The target was a PaaX family transcriptional regulator from Acinetobacter, possibly a single domain of it.

Target sequence: MSLNAKSFIIDLLLASGGQTLSIKQLVSAAHILNISENNTRVAVTRLCQEEMIESVARGQYKLTANAERWGSIVIHRNHRLRRTKAWNQHYLAVLTTSLGRTDRTALNRREKILKHTGFRELETGFFVRPDNLNLTLDELKTELTQQGLENAATLMQVAAFDPATQTQISTLWDTQKLNQRYEKYSVQLKQWLTHAQDMHPLNLARESFLLGRETIALMLTDPLLPSPLVDTASREDFFQAVLQLDHIGQETWRKLNQDHLN

Starting nanobody, numbered sequentially along the chain: QVQLQESGGGLVQPGGSLRLSCSASGSFSTILDMGWYRQALGKQRELVANIDLDGSADYIDSVKGRFTISRDNAKNMVYLQMNSLKPEDTAVYFCNAEAIEERWILYGVDYWGQGTQVTVSS

The predicted pose of the binder on its target:
Amino acid sequence: MSLNAKSFIIDLLLASGGQTLSIKQLVSAAHILNISENNTRVAVTRLCQEEMIESVARGQYKLTANAERWGSIVIHRNHRLRRTKAWNQHYLAVLTTSLGRTDRTALNRREKILKHTGFRELETGFFVRPDNLNLTLDELKTELTQQGLENAATLMQVAAFDPATQTQISTLWDTQKLNQRYEKYSVQLKQWLTHAQDMHPLNLARESFLLGRETIALMLTDPLLPSPLVDTASREDFFQAVLQLDHIGQETWRKLNQDHLN
Amino acid sequence: QVQLQESGGGLVQPGGSLRLSCSASGSFSTILDMGWYRQALGKQRELVANIDLDGSADYIDSVKGRFTISRDNAKNMVYLQMNSLKPEDTAVYFCNAEAIEERWILYGVDYWGQGTQVTVSS
Repeated sequence: MSLNAKSFIIDLLLASGGQTLSIKQLVSAAHILNISENNTRVAVTRLCQEEMIESVARGQYKLTANAERWGSIVIHRNHRLRRTKAWNQHYLAVLTTSLGRTDRTALNRREKILKHTGFRELETGFFVRPDNLNLTLDELKTELTQQGLENAATLMQVAAFDPATQTQISTLWDTQKLNQRYEKYSVQLKQWLTHAQDMHPLNLARESFLLGRETIALMLTDPLLPSPLVDTASREDFFQAVLQLDHIGQETWRKLNQDHLN
Repeated sequence: QVQLQESGGGLVQPGGSLRLSCSASGSFSTILDMGWYRQALGKQRELVANIDLDGSADYIDSVKGRFTISRDNAKNMVYLQMNSLKPEDTAVYFCNAEAIEERWILYGVDYWGQGTQVTVSS
């Protein structure tokens, strides 16, 4: 039941505010999550080779400037894309038919970026979502192209579809599943937050990390559909609980690393 | 890079059962969707079953009631229990996973296994 050591080390260094951590600190932190010393040392070597971390002294590692900058850009981008506005019953659309489908890596990236921004494919190469993101069309295109969407993709605002097409569009998301997810995780996270104050620090670190990875992934990939398509109040409760969990997790891991002076 | 390794394929008689397994290893934060695709000789690869992070599964109509997809998130494993196998189920079965390499990245990347052969011979 091992977690990915490379990803954990990056998360740990980000949570440490870009501070230097020793190999002993990395191994000790990784053991909390049942990551072996060997896997930790192999991951450190690979991260150095990939220029994600650098050795600043023997056995001392920090994020590279580029990795730290990249992390900051990703976090700010995600916050911008999570801002919504009241739905005007219009749609955003992306047309990709001019881009071709033979480069499978580009096609995969294109479709995943659009899916995780809440678009769904209405017809091959034509993607739609409700127009409830608090971004201009130019801002949205900038955000999508920074993630890897091809610049030749055409973004547009659509005032209306005919009623049959509008009905078809409403089926592109499983809104019942989304509402159930918001309710399930809101309850689970609020119960966890209630008990976190009494939790042993090692258990707090382990649980906040594991639960955080799952719930942050769900939050970041949420389609951000407007009312009345989903219960937006329930979604906000879920998102706030995720952010509280993440805050507790980062503080817990930071304190554990400060207590390791080896 | 994520690596997917399938196992559990083989030769089976019609009406028989097989259980496919796929393990995910390598560099990732979270695996979102996992699934199974198949490609019969001379045909295009088609989705068989998909399971998302919180356990919701979807199947193509021809396998509903016969196949069950499940996952173990702690082990990064996905399984396909195939019952009541028919000759038309003969194909190479590919594991698929969408993985986020870093916690705060908005999108995942699809990875594919090399495939495992399932043969249902009368």

All structures and binding effects described here were predicted by computation, and none was measured.

## Design 1: position 32

The change was L to V at position 32 in CDR1, where the leucine had grazed target H116, A217 and T221. The model expected binding to fall, and the parent sequence was kept. No reliable pose emerged. The shorter, β-branched valine may have supported the loop less well.

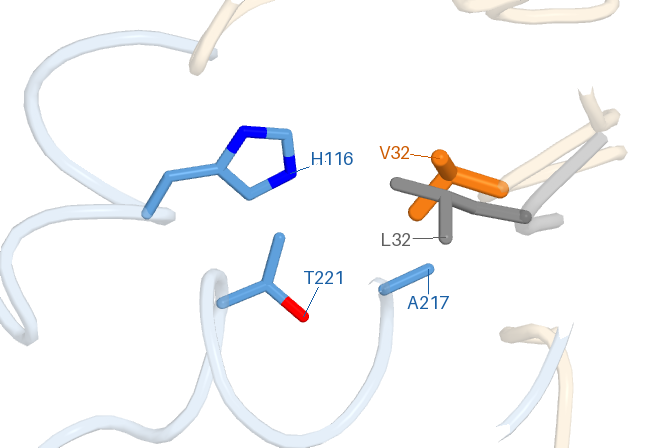
L to V at position 32 near target H116, A217 and T221, with the old side chain gray, the new one orange and target residues blue. Only one of the repeated predictions is pictured each time, with dashes for its possible hydrogen bonds; the discussion ignores those that don't recur across predictions.

## Design 2: positions 26 and 30

CDR1 received G to M at position 26 and T to G at position 30. The backbone of G26 had hydrogen-bonded to target N4, while T30 had bonded to the backbone of target R213 and rested against A217.

With these changes in place, the binder was predicted to underperform the parent sequence, which was retained. Its placement was uncertain. Losing either the flexibility of G26 or the hydroxyl of T30 could have been responsible.

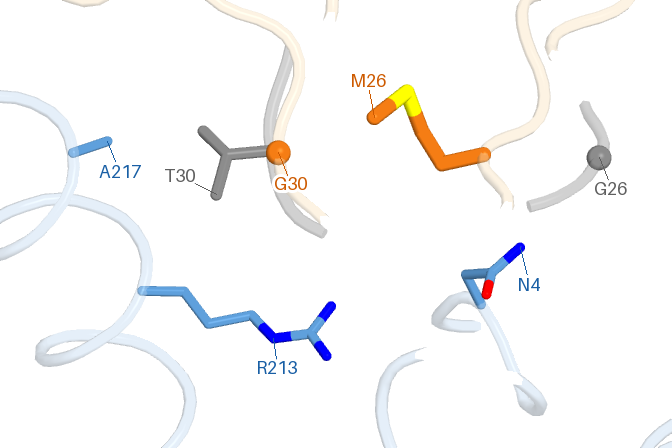
G to M at position 26 and T to G at position 30, laid onto the parent pose near target N4, R213 and A217.

## Design 3: position 105

The change was I to L at position 105 in CDR3, where the isoleucine had lain against target W70. In the model, the target found this binder a tighter partner, and it became the parent sequence.

L105 only brushed target Q147. Elsewhere, binder D58 gained a salt bridge to target K177 and binder L106 met target R77, while binder T30 lost its packing against target A217. Moving the side-chain branch away from the backbone may have let CDR3 settle differently.

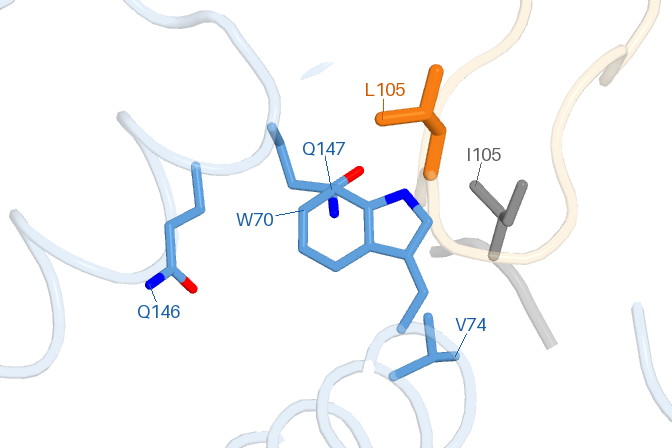
I to L at position 105, with target W70, V74, Q146 and Q147.

## Design 4: positions 100 and 102

CDR3 received I to L at position 100 and E to G at position 102. Neither old residue had touched the target consistently. Binding was expected to fall sharply, and both changes were discarded.

No dependable pose was found, and the earlier contacts did not explain the loss. The new glycine may have loosened the loop, but it was not tested alone.

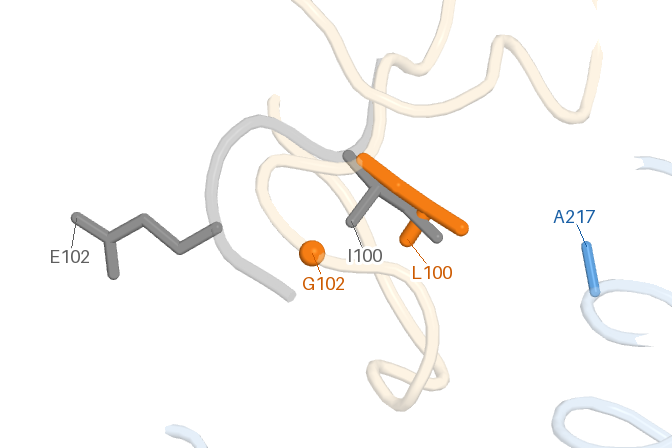
I to L at position 100 and E to G at position 102, laid onto the parent pose near target A217.

## Design 5: position 108

The change was G to P at position 108 in CDR3, where the glycine had lightly touched target K112. With proline in place, predicted binding lay far below that of the parent sequence, which was kept.

The model could not place the binder reliably. Proline restricts the backbone and lacks an amide hydrogen, so it may have disfavored a loop shape that glycine allowed.

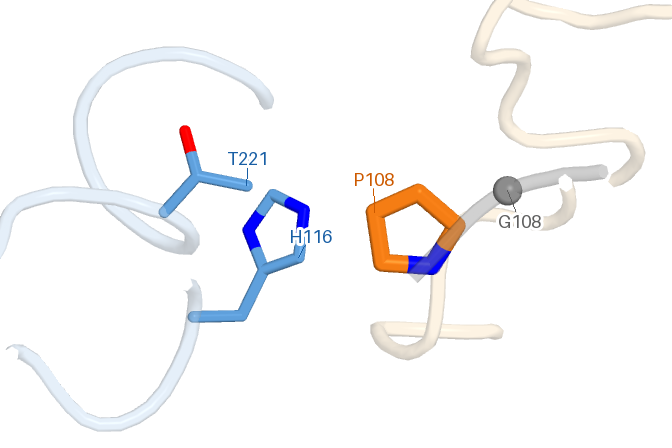
G to P at position 108, with target H116 and T221.

## Design 6: positions 32, 54, 98 and 104

The changes were L to Q at position 32, D to G at position 54, E to L at position 98 and W to L at position 104. L32 had rested on target H116. D54, in CDR2, had formed a salt bridge with target R181, a backbone hydrogen bond with K184 and a contact with Y185. In CDR3, E98 had paired with target K112 and hydrogen-bonded to H116, and W104 had lain against target M52, W70 and V74.

The target was predicted to find this binder a much looser partner, and the parent sequence stood. No clear pose formed. Removing acids that faced basic target residues was a plausible cause, although no change was isolated.

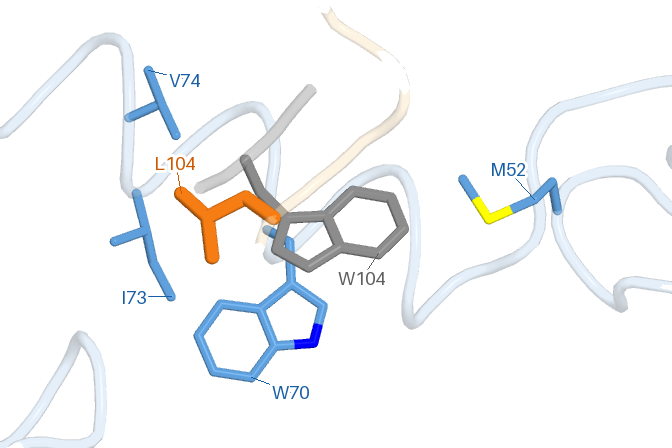
W to L at position 104, with target M52, W70, I73 and V74.

## Design 7: positions 29 and 104

The changes were S to F at position 29 and W to G at position 104. S29, in CDR1, had hydrogen-bonded to target R213 through both backbone and side chain, and W104 had covered target M52, W70 and V74. The model expected binding to rise, and this design became the parent sequence.

F29 kept the backbone bond, while G104 merely skimmed target W70 and Q147. Binder L106 gained contact with target H79, but binder D33 lost its salt bridge to target K115, and binder S56 and D58 loosened from target K177. These contacts did not readily explain the gain, though the tryptophan was evidently dispensable alongside F29.

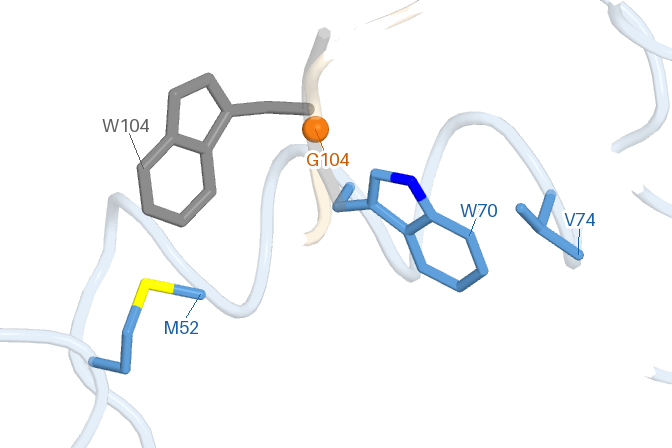
W to G at position 104, with target M52, W70 and V74.

## Design 8: positions 29, 98, 104 and 110

This design combined F to I at position 29, E to P at position 98, G to A at position 104 and D to A at position 110. The F29 backbone had bonded to target R213, and G104 had skimmed target W70 and Q147. E98 and D110, both in CDR3, had formed salt bridges with target K112 and hydrogen bonds with H116 and N108, respectively.

The modelled binder fell far short of the parent sequence and was set aside. Its pose was unresolved. Leaving target K112 without its acidic partners may have contributed, as may the proline.

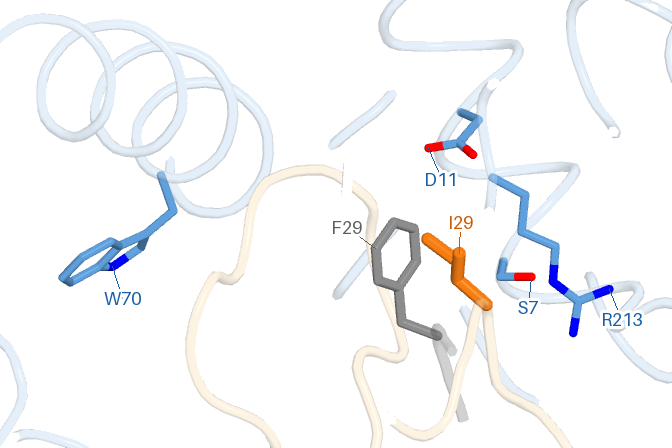
F to I at position 29, with target S7, D11, W70 and R213.

## Design 9: position 54

The change was D to E at position 54, where the aspartate had paired with target R181, bonded through its backbone to K184 and touched Y185. The target was predicted to find this binder an essentially unchanged partner, so the parent sequence stayed.

E54 kept the salt bridge and lay along target R181 and L218, and binder L106 gained contact with target R82. The site appeared to accept either length of acid.

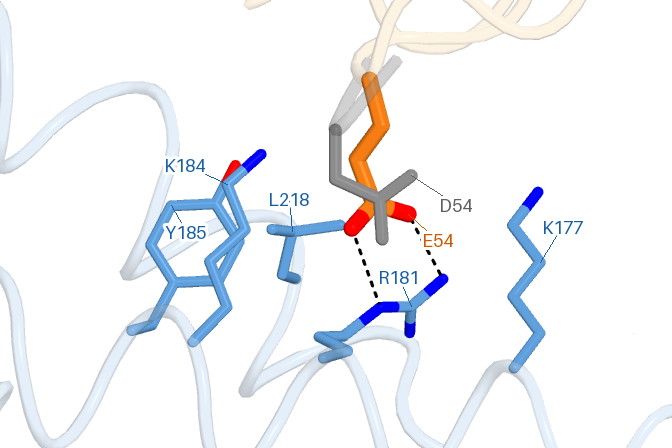
D to E at position 54, with target K177, R181, K184, Y185 and L218.

## Design 10: positions 29, 56, 105 and 107

The changes were F to V at position 29, S to R at position 56, L to F at position 105 and Y to V at position 107. The F29 backbone had bonded to target R213, while S56 and L105 had grazed target K177 and Q147, respectively. Y107, in CDR3, had rested against target R109, K112 and I113.

The model expected binding to drop steeply, and none of the changes was kept. No trustworthy pose resulted. Possible causes included the loss of the tyrosine ring and repulsion between the new arginine and target K177.

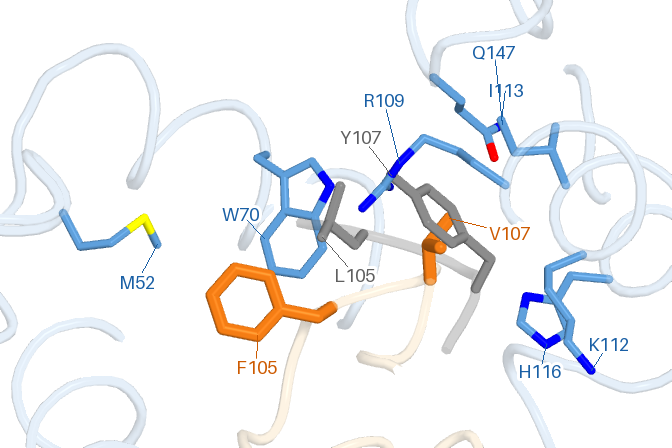
L to F at position 105 and Y to V at position 107, with target M52, W70, R109, K112, I113, H116 and Q147.

## Design 11: position 108

G to P at position 108 was now made in the parent sequence from design 7, whose glycine had brushed target K112 and H116. The binder was predicted to underperform that parent, which was retained.

P108 sat against target H116, and binder T30 and L106 gained contacts with target A217 and R77, respectively. However, binder E98 lost its hydrogen bond to target H116, and L106 lost its contact with target H79 and its backbone bond to Q147. As in design 5, a stiffer backbone probably suited CDR3 poorly.

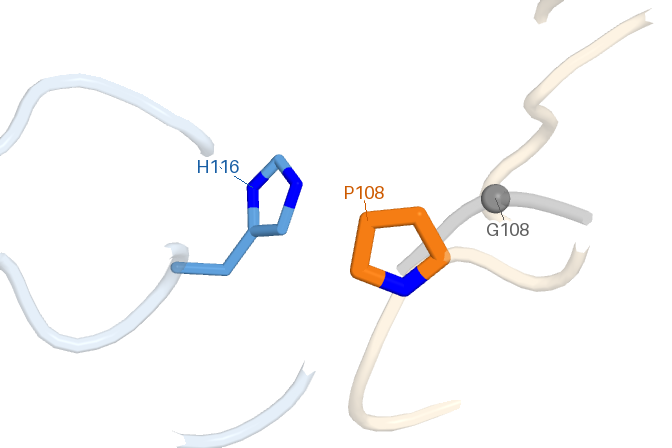
G to P at position 108, with target H116.

## Design 12: positions 30, 54, 100 and 106

The changes were T to S at position 30, D to E at position 54, I to L at position 100 and L to Q at position 106. T30 had grazed target R213 and A217, D54 had engaged target R181, K184 and Y185, and I100 had lacked a stable contact. L106, in CDR3, had lain against target H79, Q147 and L220, with a backbone bond to Q147.

In the model, the target found this binder a tighter partner, and it became the parent sequence. S30 kept the same light contacts, and E54 paired with target R181 while resting on Y185 and L218. L100 reached target A217, whereas Q106 only brushed target R109 and Q147. Binder F29 gained packing against target I216, and binder E102 met target S7 and formed a salt bridge with R213.

The added nonpolar contacts and charge pairing may have outweighed the loss of L106. No single change could be credited, and E54 alone had been neutral in design 9.

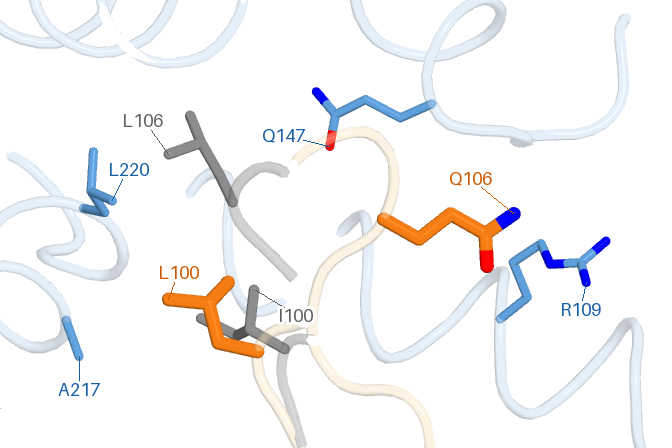
I to L at position 100 and L to Q at position 106, with the old binder laid onto the new pose near target R109, Q147, A217 and L220.

## Design 13: position 54

The change was E to L at position 54, where the glutamate had formed a salt bridge with target R181 and lain against Y185 and L218. Binding was expected to fall sharply, and the parent sequence was kept.

No reliable pose remained. Leucine offered nonpolar surface but no charge to pair with target R181. Since aspartate and glutamate had performed alike, the negative charge was probably what mattered.

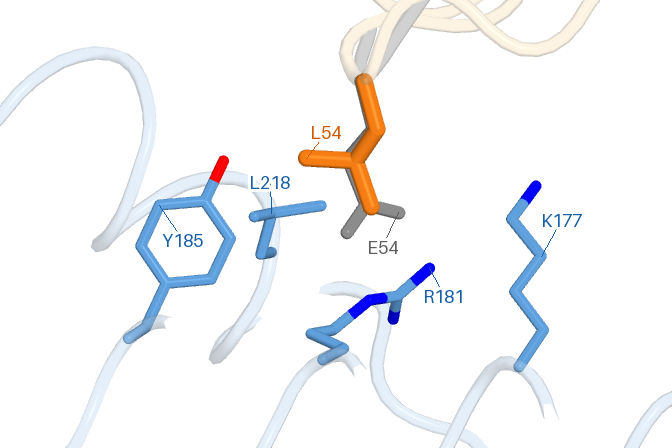
E to L at position 54, laid onto the parent pose near target K177, R181, Y185 and L218.

## Design 14: positions 28 and 104

The changes were F to L at position 28 and G to D at position 104. The backbone of F28, in CDR1, had hydrogen-bonded to target N4 and S7, and G104 had skimmed target W70 and V74. With both in place, predicted binding was weaker than that of the parent sequence, which stood.

L28 nestled against target I10, M52 and W70, while D104 grazed target W70 and R77. Binder S27, F29 and L32 gained contacts with target E50, N4 and T221, respectively. However, F29 lost its packing against target R213 and I216, and binder E54 left target Y185. CDR1 may have shifted unfavorably, or the acid may have suited its largely nonpolar surroundings poorly.

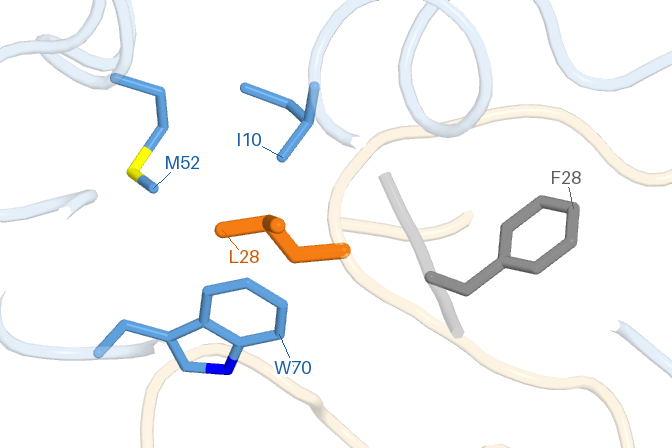
F to L at position 28, with the old binder laid onto the new pose near target I10, M52 and W70.

## Design 15: positions 105 and 110

The changes were L to I at position 105 and D to H at position 110. L105 had brushed target Q147, and D110 had hydrogen-bonded to target N108 and paired with K112. The target was predicted to find this binder a far looser partner, and it was discarded.

Its placement was uncertain. Histidine could not replace the negative charge facing target K112, and isoleucine reversed the gain of design 3, so both may have contributed.

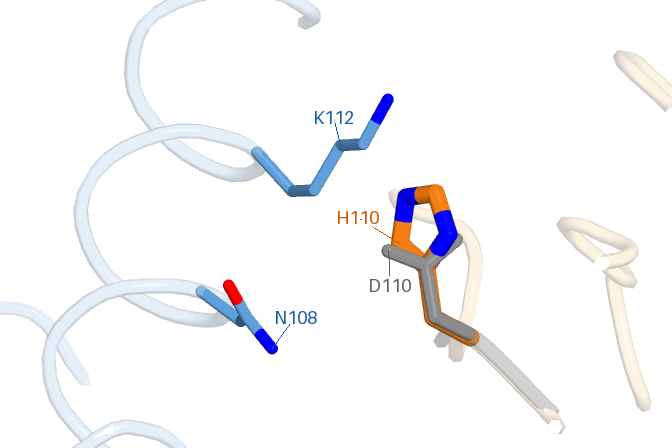
D to H at position 110, with target N108 and K112.

## Design 16: positions 29, 32, 105 and 107

The changes were F to L at position 29, L to I at position 32, L to Y at position 105 and Y to R at position 107. F29 had lain against target R213 and I216, with a backbone bond to R213. L32 had grazed target H116, A217 and T221, L105 had brushed target Q147, and Y107 had rested on target H116 and T221.

The model expected a large fall in binding, and the parent sequence was kept. The binder shifted on the target. L29 retained only slight contact with target R213, I32 grazed target H116 and T221, and Y105 had no lasting partner. R107 lay against target I113 and bonded to the backbone of Q147. Binder E102 moved away from target S7, R213 and the like-charged D11. Losing the aromatic rings at positions 29 and 107 may have unseated the loops, though neither was tested alone.

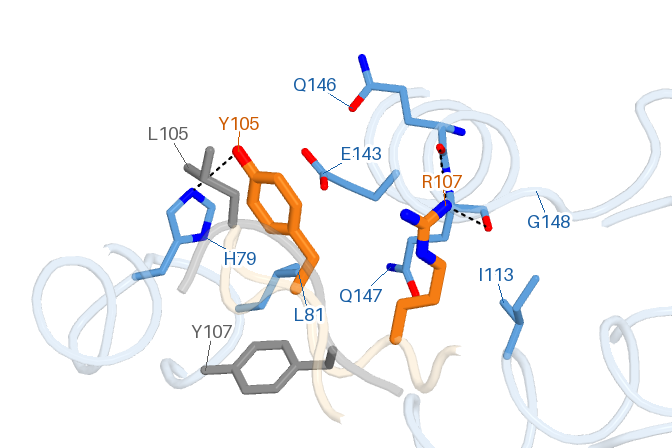
L to Y at position 105 and Y to R at position 107, with the old binder laid onto the new pose near target H79, L81, I113, E143, Q146, Q147 and G148.

## The resulting nanobody

Design 12 was the best overall and carried the changes from designs 3, 7 and 12. Its predicted binding was far stronger than that of the starting nanobody, although its modelled interface was only moderately certain.

Best sequence: QVQLQESGGGLVQPGGSLRLSCSASGSFFSILDMGWYRQALGKQRELVANIDLEGSADYIDSVKGRFTISRDNAKNMVYLQMNSLKPEDTAVYFCNAEALEERGLQYGVDYWGQGTQVTVSS

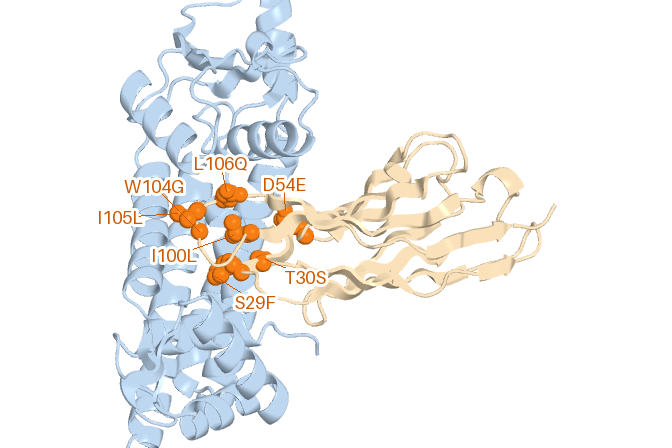
The whole complex, with the target pale blue, the binder pale orange and side chains that differ from the start shown as orange spheres.

## What the predictions favor

The predictions favored acidic binder residues facing the target's basic side chains. The clearest case was position 54, where D or E paired with target R181. Binder D52 met target K177, E98 and D110 met target K112, and E102 met target R213 despite lying near D11. These positions had less direct support, since D52 was never varied and the others changed only in combinations.

Nonpolar and aromatic residues covered the target's helical surface, with binder F29 on target R213 and I216, L53 on E214 and L218, L100 on A217, and Y107 on H116 and T221. The backbone of binder G26, F28 and F29 supplied hydrogen bonds to target N4, S7 and R213. Binder R103 rested against target W70, and framework N73 bonded to target E214.

Lightly contacting positions also mattered, perhaps through loop shape. The predictions preferred L to V at position 32, L to I at position 105 and G to P at position 108, and they accepted glycine at position 104 alongside F29. They argued against removing the acid at position 54 or placing proline at position 108 and, more tentatively, against stripping target K112 of its acidic partners or replacing the aromatic rings of F29 and Y107.